Researcher: The surface in question belongs to an HTH gntR-type domain-containing protein from Bacillota, and takes in its N-terminal loop, neighbouring helices and a connecting turn. The binder is a helical minibinder.

The target is: MNYNAEMPIYLQVIHDLKKKMIQGKILPGEKLPSNRELAVLYKINQNTAARIYREMETHGYCYTKRGIGTFVMEEETMFETIKKEMAEELLSSFIHEMQDLGFEKDDIISKIADYKEERR

The starting binder is: MEENEEIREEIEEALAELEAINNDVSEGRYAAHEALMRELRRSKDPEERREIRRELRRLNRAMYDFDKASFEANEFLEEQLEAVE

Structure prediction before any mutation:
């Protein structure tokens, strides 16, 4: 995984894990890698891996069974909630980046409406 | 040899100290990040929001740089620990 220097690594890994959940690569109720295994997979410290899982538990995406492991929550509607939240984050980031360039909200809306994708 | 055992113990102590530093620094920066996000959610002034976003970018870069350096230091110490054998 290539990390963006403008964002904390632990948030980038959480984002990648959430994407895998939405894509069906990680399923409801699935056992997640241990802290050590996650650290190897993403080339991060175990402290960072532990923070990732703590953050995900706080948001209700996973739970830990002491001595057994960390598991994705089994509630199917959670993945729709994750998808909605990720879409809101992308939208917020896009709007703020456009505002930093000097565009007002109405200008941004007009640009979205007029956008023509080159492919197709 | 006793010399190898002393070297191993020093490396293990360095790893434990690195872990403690990682925990202390990360928790403080996480708290700062949450505080800035709270301020951003409350602010309606465009100039204030720009300043908060600027501070967030600085903090995010510092957290990124620290995580990278900490990972590399840990990898180095683990390699040294293996070499003692």
């Amino acid at each position: 995984m290539n990390y963006n220097a403008e964002m904390p690594i632990y948030l980038q890994v959480i984002h990648d894990l959430k994407k895998k959940m939405i894509q069906g690569k990680i399923l409801p109720g699935e056992k997640l890698p241990s802290n050590r295994e996650l650290a190897v997979l993403y080339k991060i410290n175990q402290n960072t891996a532990a923070r990732i899982y703590r953050e995900m538990e706080t948001h209700g995406y996973c739970y830990t069974k002491r001595g057994i492991g960390t598991f994705v929550m089994e509630e199917e509607t959670m993945f729709e909630t994750i998808k909605k939240e990720m879409a809101e984050e992308l939208l917020s980031s896009f709007i703020h980046e456009m505002q930093d360039l000097g565009f007002e909200k109405d200008d941004i809306i007009s640009k979205i409406a007029d956008y023509k994708e080159e492919r197709r | 040899m006793e010399e190898n055992e002393e070297i191993r113990e020093e490396i293990e102590e360095a790893l434990a100290e690195l872990e403690a530093i990682n925990n202390d620094v990360s928790e403080g920066r996480y708290a700062a990040h949450e505080a800035l996000m709270r301020e951003l959610r409350r602010s309606k002034d465009p100039e204030e929001r720009r300043e908060i976003r600027r501070e967030l970018r600085r903090l995010n870069r510092a957290m990124y740089d620290f995580d990278k350096a900490s990972f590399e230091a840990n990898e180095f110490l683990e390699e040294q620990l293996e070499a003692v054998e």

Modeller: Every structure and binding outcome discussed here is a computational prediction, not a measurement. Each design alters the best binder so far, the parent sequence, and swap positions always refer to the binder.

Researcher: The starting binder has no reliable pose, so its contacts are unknown. Will N to S at position 23 in helix 1, with D to P at position 67 in helix 2, let it engage the target more strongly?

Modeller: No, less strongly, by prediction, and the pose stays uncertain. Proline may disrupt helix 2, though the swaps aren't separated.

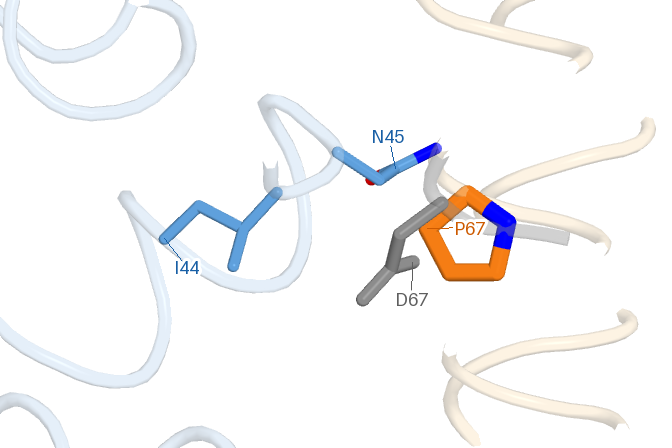
D to P at position 67 near target I44 and N45, with the old binder laid onto the new pose, the old side chain gray, the new orange and target residues blue. Dashes in these pictures mark polar contacts in a single prediction; the discussion ignores those that don't recur across predictions.

Researcher: Is Y to D at position 64, in helix 2, beneficial, detrimental or neutral?

Modeller: Detrimental, as modelled. A large aromatic ring gives way to a small charged group, but without a dependable pose, contacts can't explain the loss.

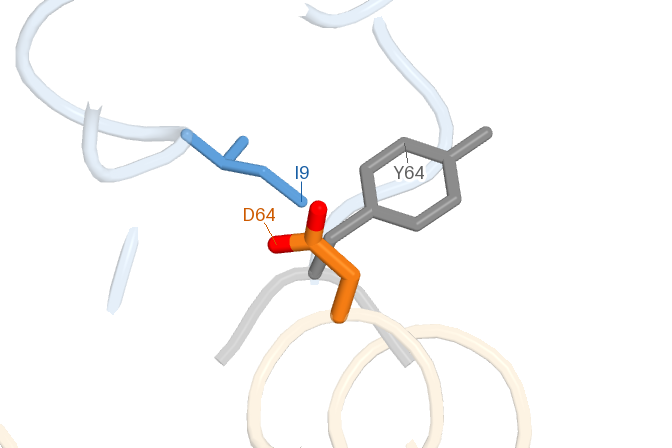
Y to D at position 64 near target I9, with the old binder laid onto the new pose.

Researcher: What's the verdict on S to R at position 70, in the same helix?

Modeller: Unfavourable, with weaker predicted binding. The placement is still unresolved, so blaming arginine's bulk or charge is only a guess.

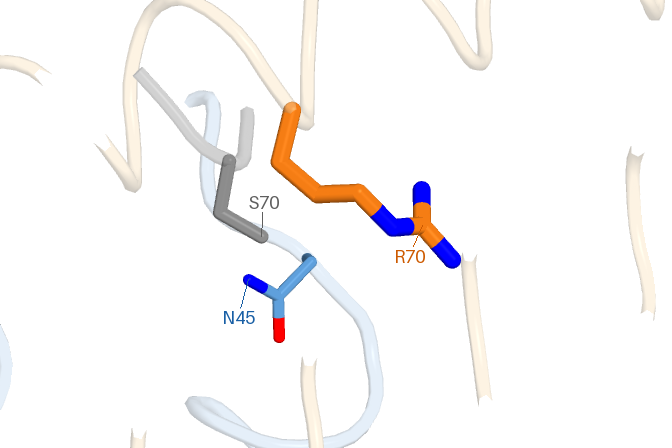
S to R at position 70 near target N45.

Researcher: Will N to M at position 23 strengthen binding?

Modeller: No, it's expected to bind about as strongly, again without a settled pose. A hydrophobic side chain here brings no evident benefit, and the starting binder remains the parent sequence.

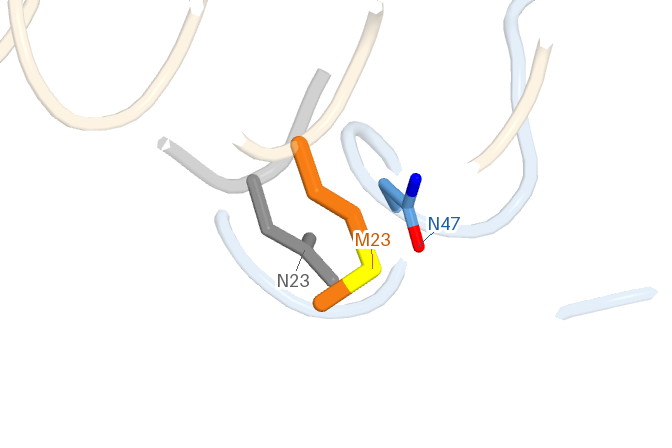
N to M at position 23 near target N47.

Researcher: Choose a label for S to L at position 26 in helix 1, with L to I at position 56 in helix 2.

Modeller: Beneficial in the prediction, and both swaps enter the parent sequence. A credible pose appears, with L26 grazing target N45, N47 and T48, while I56 makes no lasting contact. Leucine may help by favouring the helix and adding nonpolar surface, but neither swap can take sole credit.

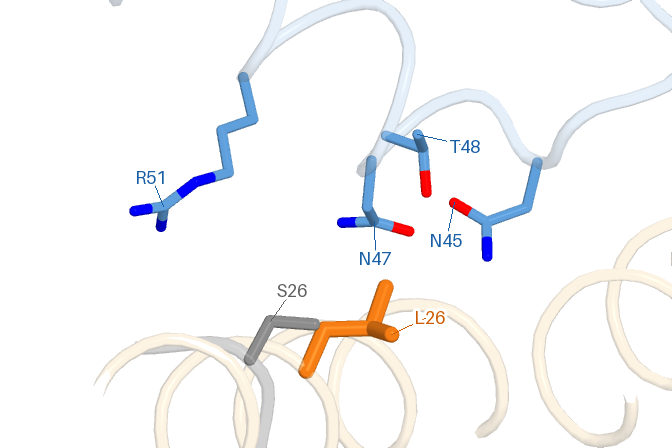
S to L at position 26 near target N45, N47, T48 and R51.

Researcher: What's the verdict on R to K at position 61 with F to K at position 71? In helix 2, R61 just brushes target A5, and F71 rests against target K43 and I44.

Modeller: Unfavourable, with much weaker predicted binding and no clear pose. Lysine at 71 may give up hydrophobic packing and repel target K43, although the swap at 61 could contribute.

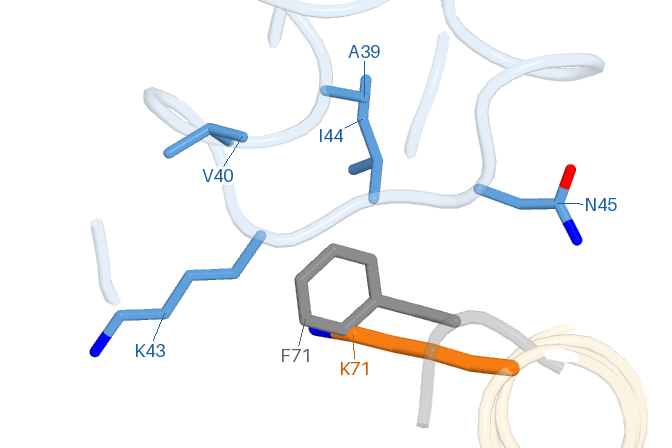
F to K at position 71 near target V40, K43 and I44.

Researcher: Will Y to Q at position 30 with N to Y at position 60 give a stronger hold? Y30 in helix 1 lies against target Y10 and R51. N60 in helix 2 touches target A5, M7 and P8, and hydrogen-bonds to the A5 backbone.

Modeller: No, the computed hold is about the same. The pose shifts: Q30 hydrogen-bonds to target R51, and Y60 covers target E6, M7 and P8. Added packing elsewhere may offset lost salt bridges to target R51 and R54. Neither swap is kept.

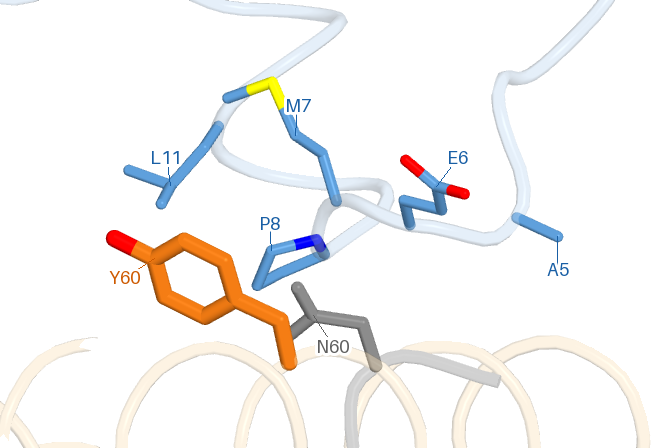
N to Y at position 60 near target A5, E6, M7 and P8.

Researcher: How would you label M to E at position 63, in helix 2, where methionine leans on target P8?

Modeller: Detrimental, by prediction, and the pose becomes uncertain. In this parent sequence, a carboxylate may be a poor substitute for nonpolar contact with the proline ring.

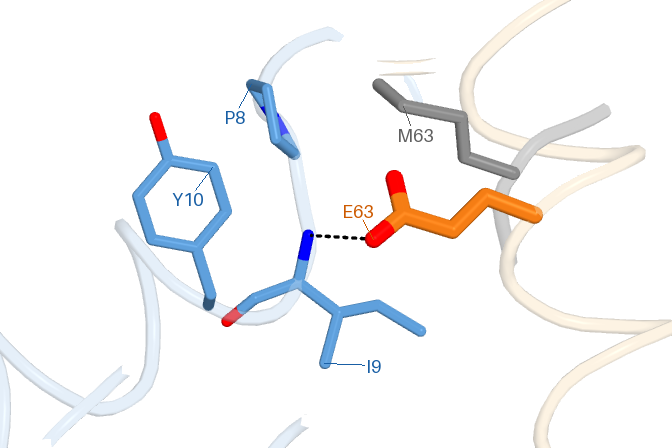
M to E at position 63 near target P8, I9 and Y10.

Researcher: What's the verdict on E to Q at position 27 with Y to V at position 64? E27 in helix 1 forms salt bridges with target R51 and R54, and Y64 contacts target Y3 and I9.

Modeller: Neutral. Predicted binding is essentially unchanged, so the parent sequence stands. Q27 has no stable partner, V64 reaches only target Y3, and binder M63 leaves target P8. Those salt bridges appear dispensable.

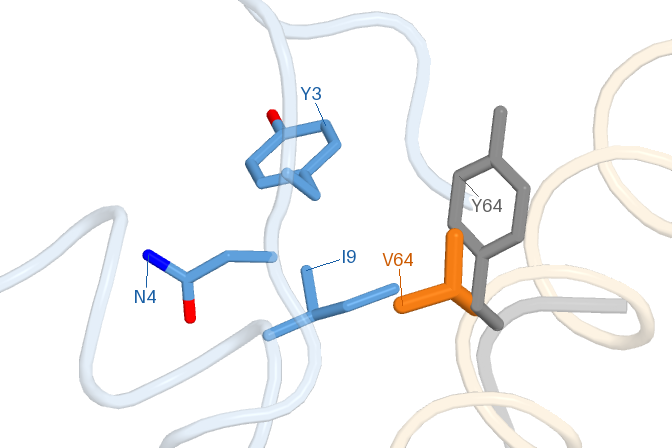
Y to V at position 64 near target Y3, N4 and I9.

Researcher: Will Y to F at position 64, keeping a ring where tyrosine meets target Y3 and I9, engage the target more strongly?

Modeller: No, about as strongly in the model, and it isn't adopted. F64 keeps those partners and adds target N4 and A5, while other contacts come and go. The hydroxyl seems unnecessary here.

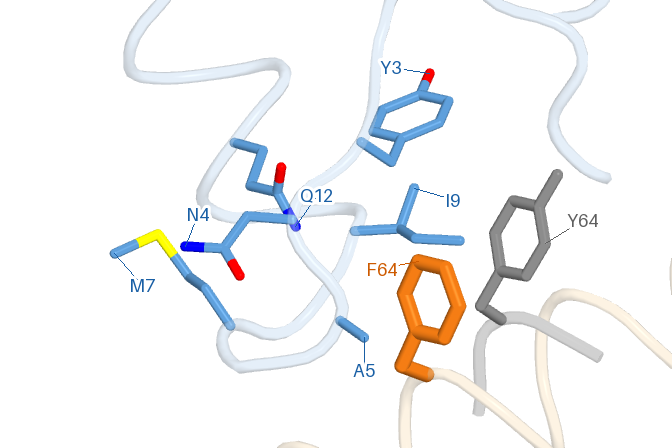
Y to F at position 64 near target Y3, N4, A5 and I9.

Researcher: Is N to Q at position 22 beneficial, detrimental or neutral? This helix 1 asparagine sits against target N47 and hydrogen-bonds to it.

Modeller: Detrimental, as computed, with no trustworthy pose. Glutamine carries the same amide one carbon farther out, which may be too long for this spot.

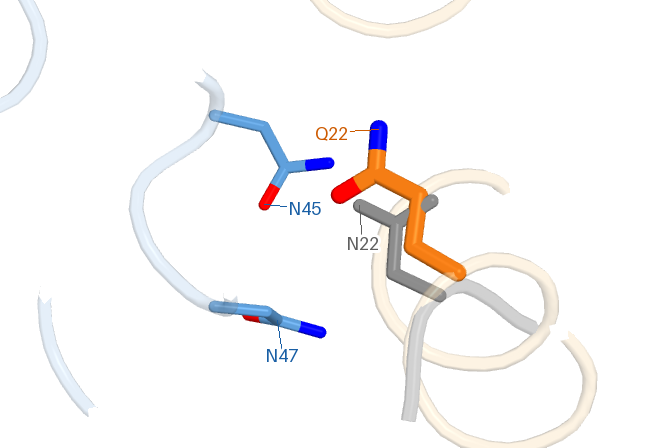
N to Q at position 22 near target N45 and N47.

Researcher: What's the verdict on E to D at position 19 with D to E at position 67? E19 in helix 1 skims target N47. D67 nestles against target I9, I44 and N45, with hydrogen bonds to target N45 and T48.

Modeller: Neutral for predicted binding, so neither stays. D19 has no persistent contact, while E67 retains target I9 and T48. A new hydrogen bond from binder S70 to target N45 may compensate for those lost.

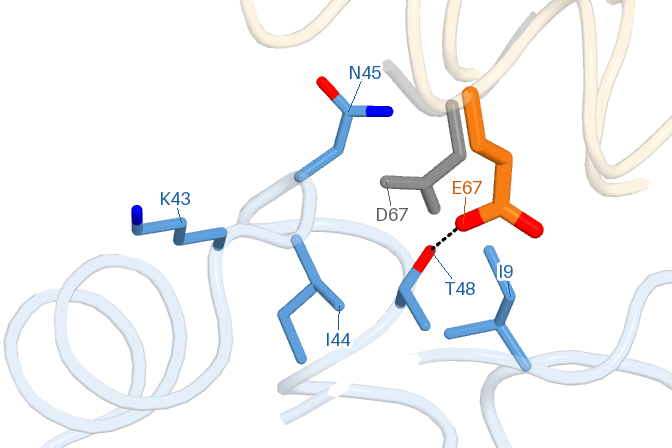
D to E at position 67 near target I9, I44, N45 and T48.

Researcher: Will N to Q at position 74 strengthen binding? This helix 2 asparagine only just reaches target Q46.

Modeller: Yes, predicted binding is far stronger, and this becomes the parent sequence. Q74 lies against target N45 and Q46, hydrogen-bonding to the target's Q46 backbone and to its N47. The extra carbon probably brings the amide within reach of these partners. Binder L26, S70 and F71 also gain packing, though salt bridges to target R51 and R54 are lost.

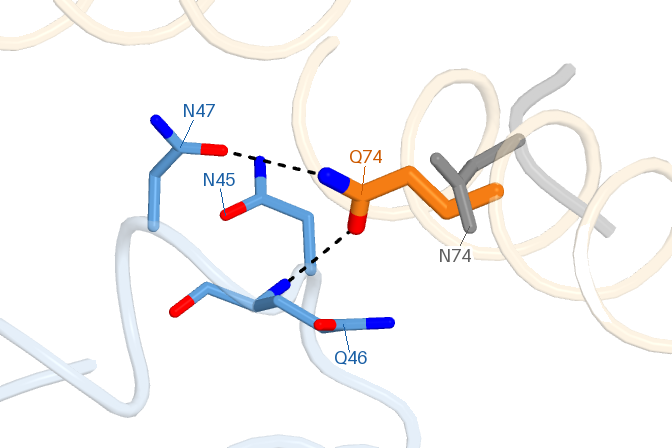
N to Q at position 74 near target N45, Q46 and N47.

Researcher: Choose a label for N to I at position 22 with D to N at position 67. N22 still hydrogen-bonds to target N47, and D67 to target N45 and T48.

Modeller: Beneficial, as modelled, and both are carried forward. I22 presses against target N45 and N47. N67 touches target I9 and I44 and hydrogen-bonds to the target backbone at K43 and N45. Isoleucine may supply compact packing, and asparagine, unlike aspartate, can donate to a backbone carbonyl. Either could account for the gain.

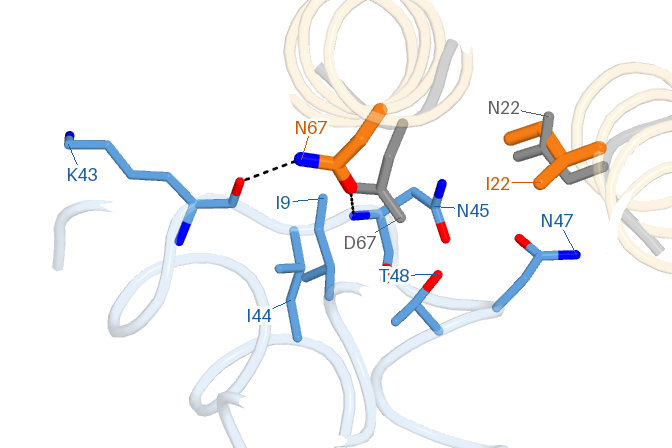
N to I at position 22 and D to N at position 67 near target I9, K43, I44, N45 and N47.

Researcher: What's the verdict on M to E at position 63 with E to Y at position 78? M63 now only grazes target I9. E78 in helix 2 forms a salt bridge with target R36 and a hydrogen bond with target Q46.

Modeller: Neutral. Computed binding is unchanged, as is the parent sequence. E63 contacts target I9, and Y78 rests on target R36 and Q46. Glutamate may be tolerated at 63 because methionine has already left target P8, or tyrosine may mask its cost.

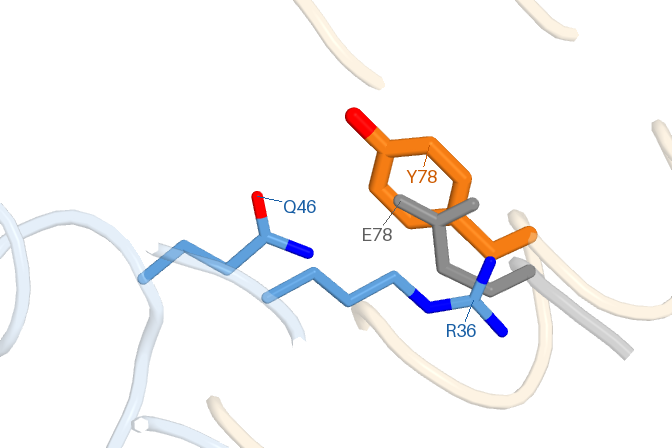
E to Y at position 78 near target R36 and Q46.

Researcher: Will E to A at position 19 tighten the hold? E19 now hydrogen-bonds to target N47 through its own backbone.

Modeller: No, the expected strength is similar, and the swap is set aside. A19 keeps that bond, which needs no side chain and probably explains the tolerance, although binder N23 loses its bond to target N47.

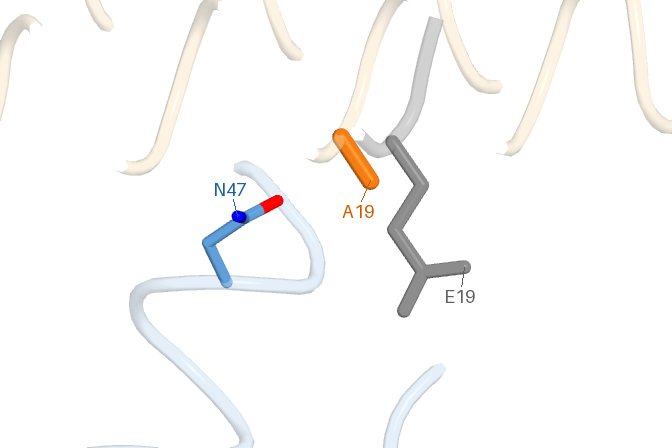
E to A at position 19 near target N47.

Researcher: Which label fits F to G at position 71 with F to A at position 76? F71 covers target V40, K43 and I44, while F76, also in helix 2, has no regular partner.

Modeller: Neutral in the prediction, and neither is retained. G71 scarcely meets target I44 and N45, and A76 stays out of contact. New hydrogen bonds from binder R61 to target Y3 and binder N67 to target N45 may offset the missing ring.

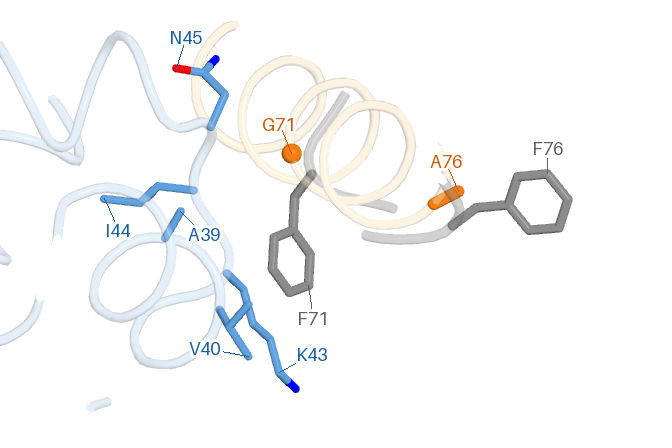
F to G at position 71 and F to A at position 76, with target V40, K43, I44 and N45.

Researcher: What's the verdict on R to G at position 61 with Q to R at position 74? R61 lightly touches target A5, and Q74 hydrogen-bonds to target Q46 and N47.

Modeller: Unfavourable, with far weaker predicted binding and no reliable pose. Arginine probably can't reproduce the amide's fit, and glycine may loosen the helix, but their effects aren't separated.

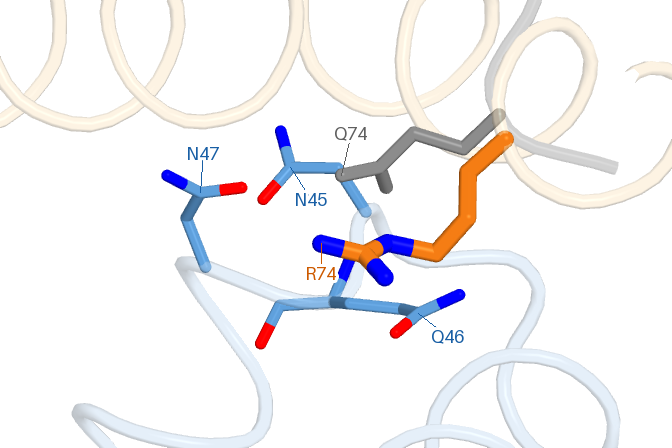
Q to R at position 74 near target N45, Q46 and N47, with the variant laid onto the earlier design's pose.

Researcher: Which design is best overall?

Modeller: The one carrying I22, L26, I56, N67 and Q74. It is predicted to bind far better than the start, with a confidently modelled interface.

Its sequence is: MEENEEIREEIEEALAELEAIINDVLEGRYAAHEALMRELRRSKDPEERREIRREIRRLNRAMYDFNKASFEAQEFLEEQLEAVE

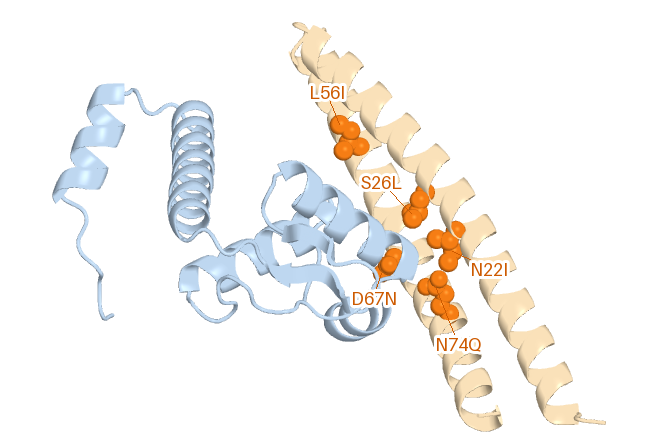
The whole final complex, with the target pale blue, the binder pale orange and side chains that differ from the start as orange spheres.

Researcher: What does this target want from a binder?

Modeller: The predictions favour a close fit to the target's K43 to N47 stretch. The clearest evidence is for glutamine at binder position 74, long enough to hydrogen-bond there. Asparagine at 67 and aliphatic side chains at 22 and 26 also suit this patch, though each gain comes from paired swaps.

Around that centre, binder Y30, H33, R57, N60 and Y64 cover the target's N-terminal region, and binder E75, E78 and E82 pair with target R36. Not every contact seems essential, since designs lacking the ring at 64 or 71, or the charge at 27 or 78, hold level.

The predictions disfavour glutamine at 22, aspartate at 64, arginine at 70, and glutamate at 63 when it replaces packing against target P8. On the less certain evidence of paired swaps, they also argue against proline at 67, lysine at 71 and arginine at 74.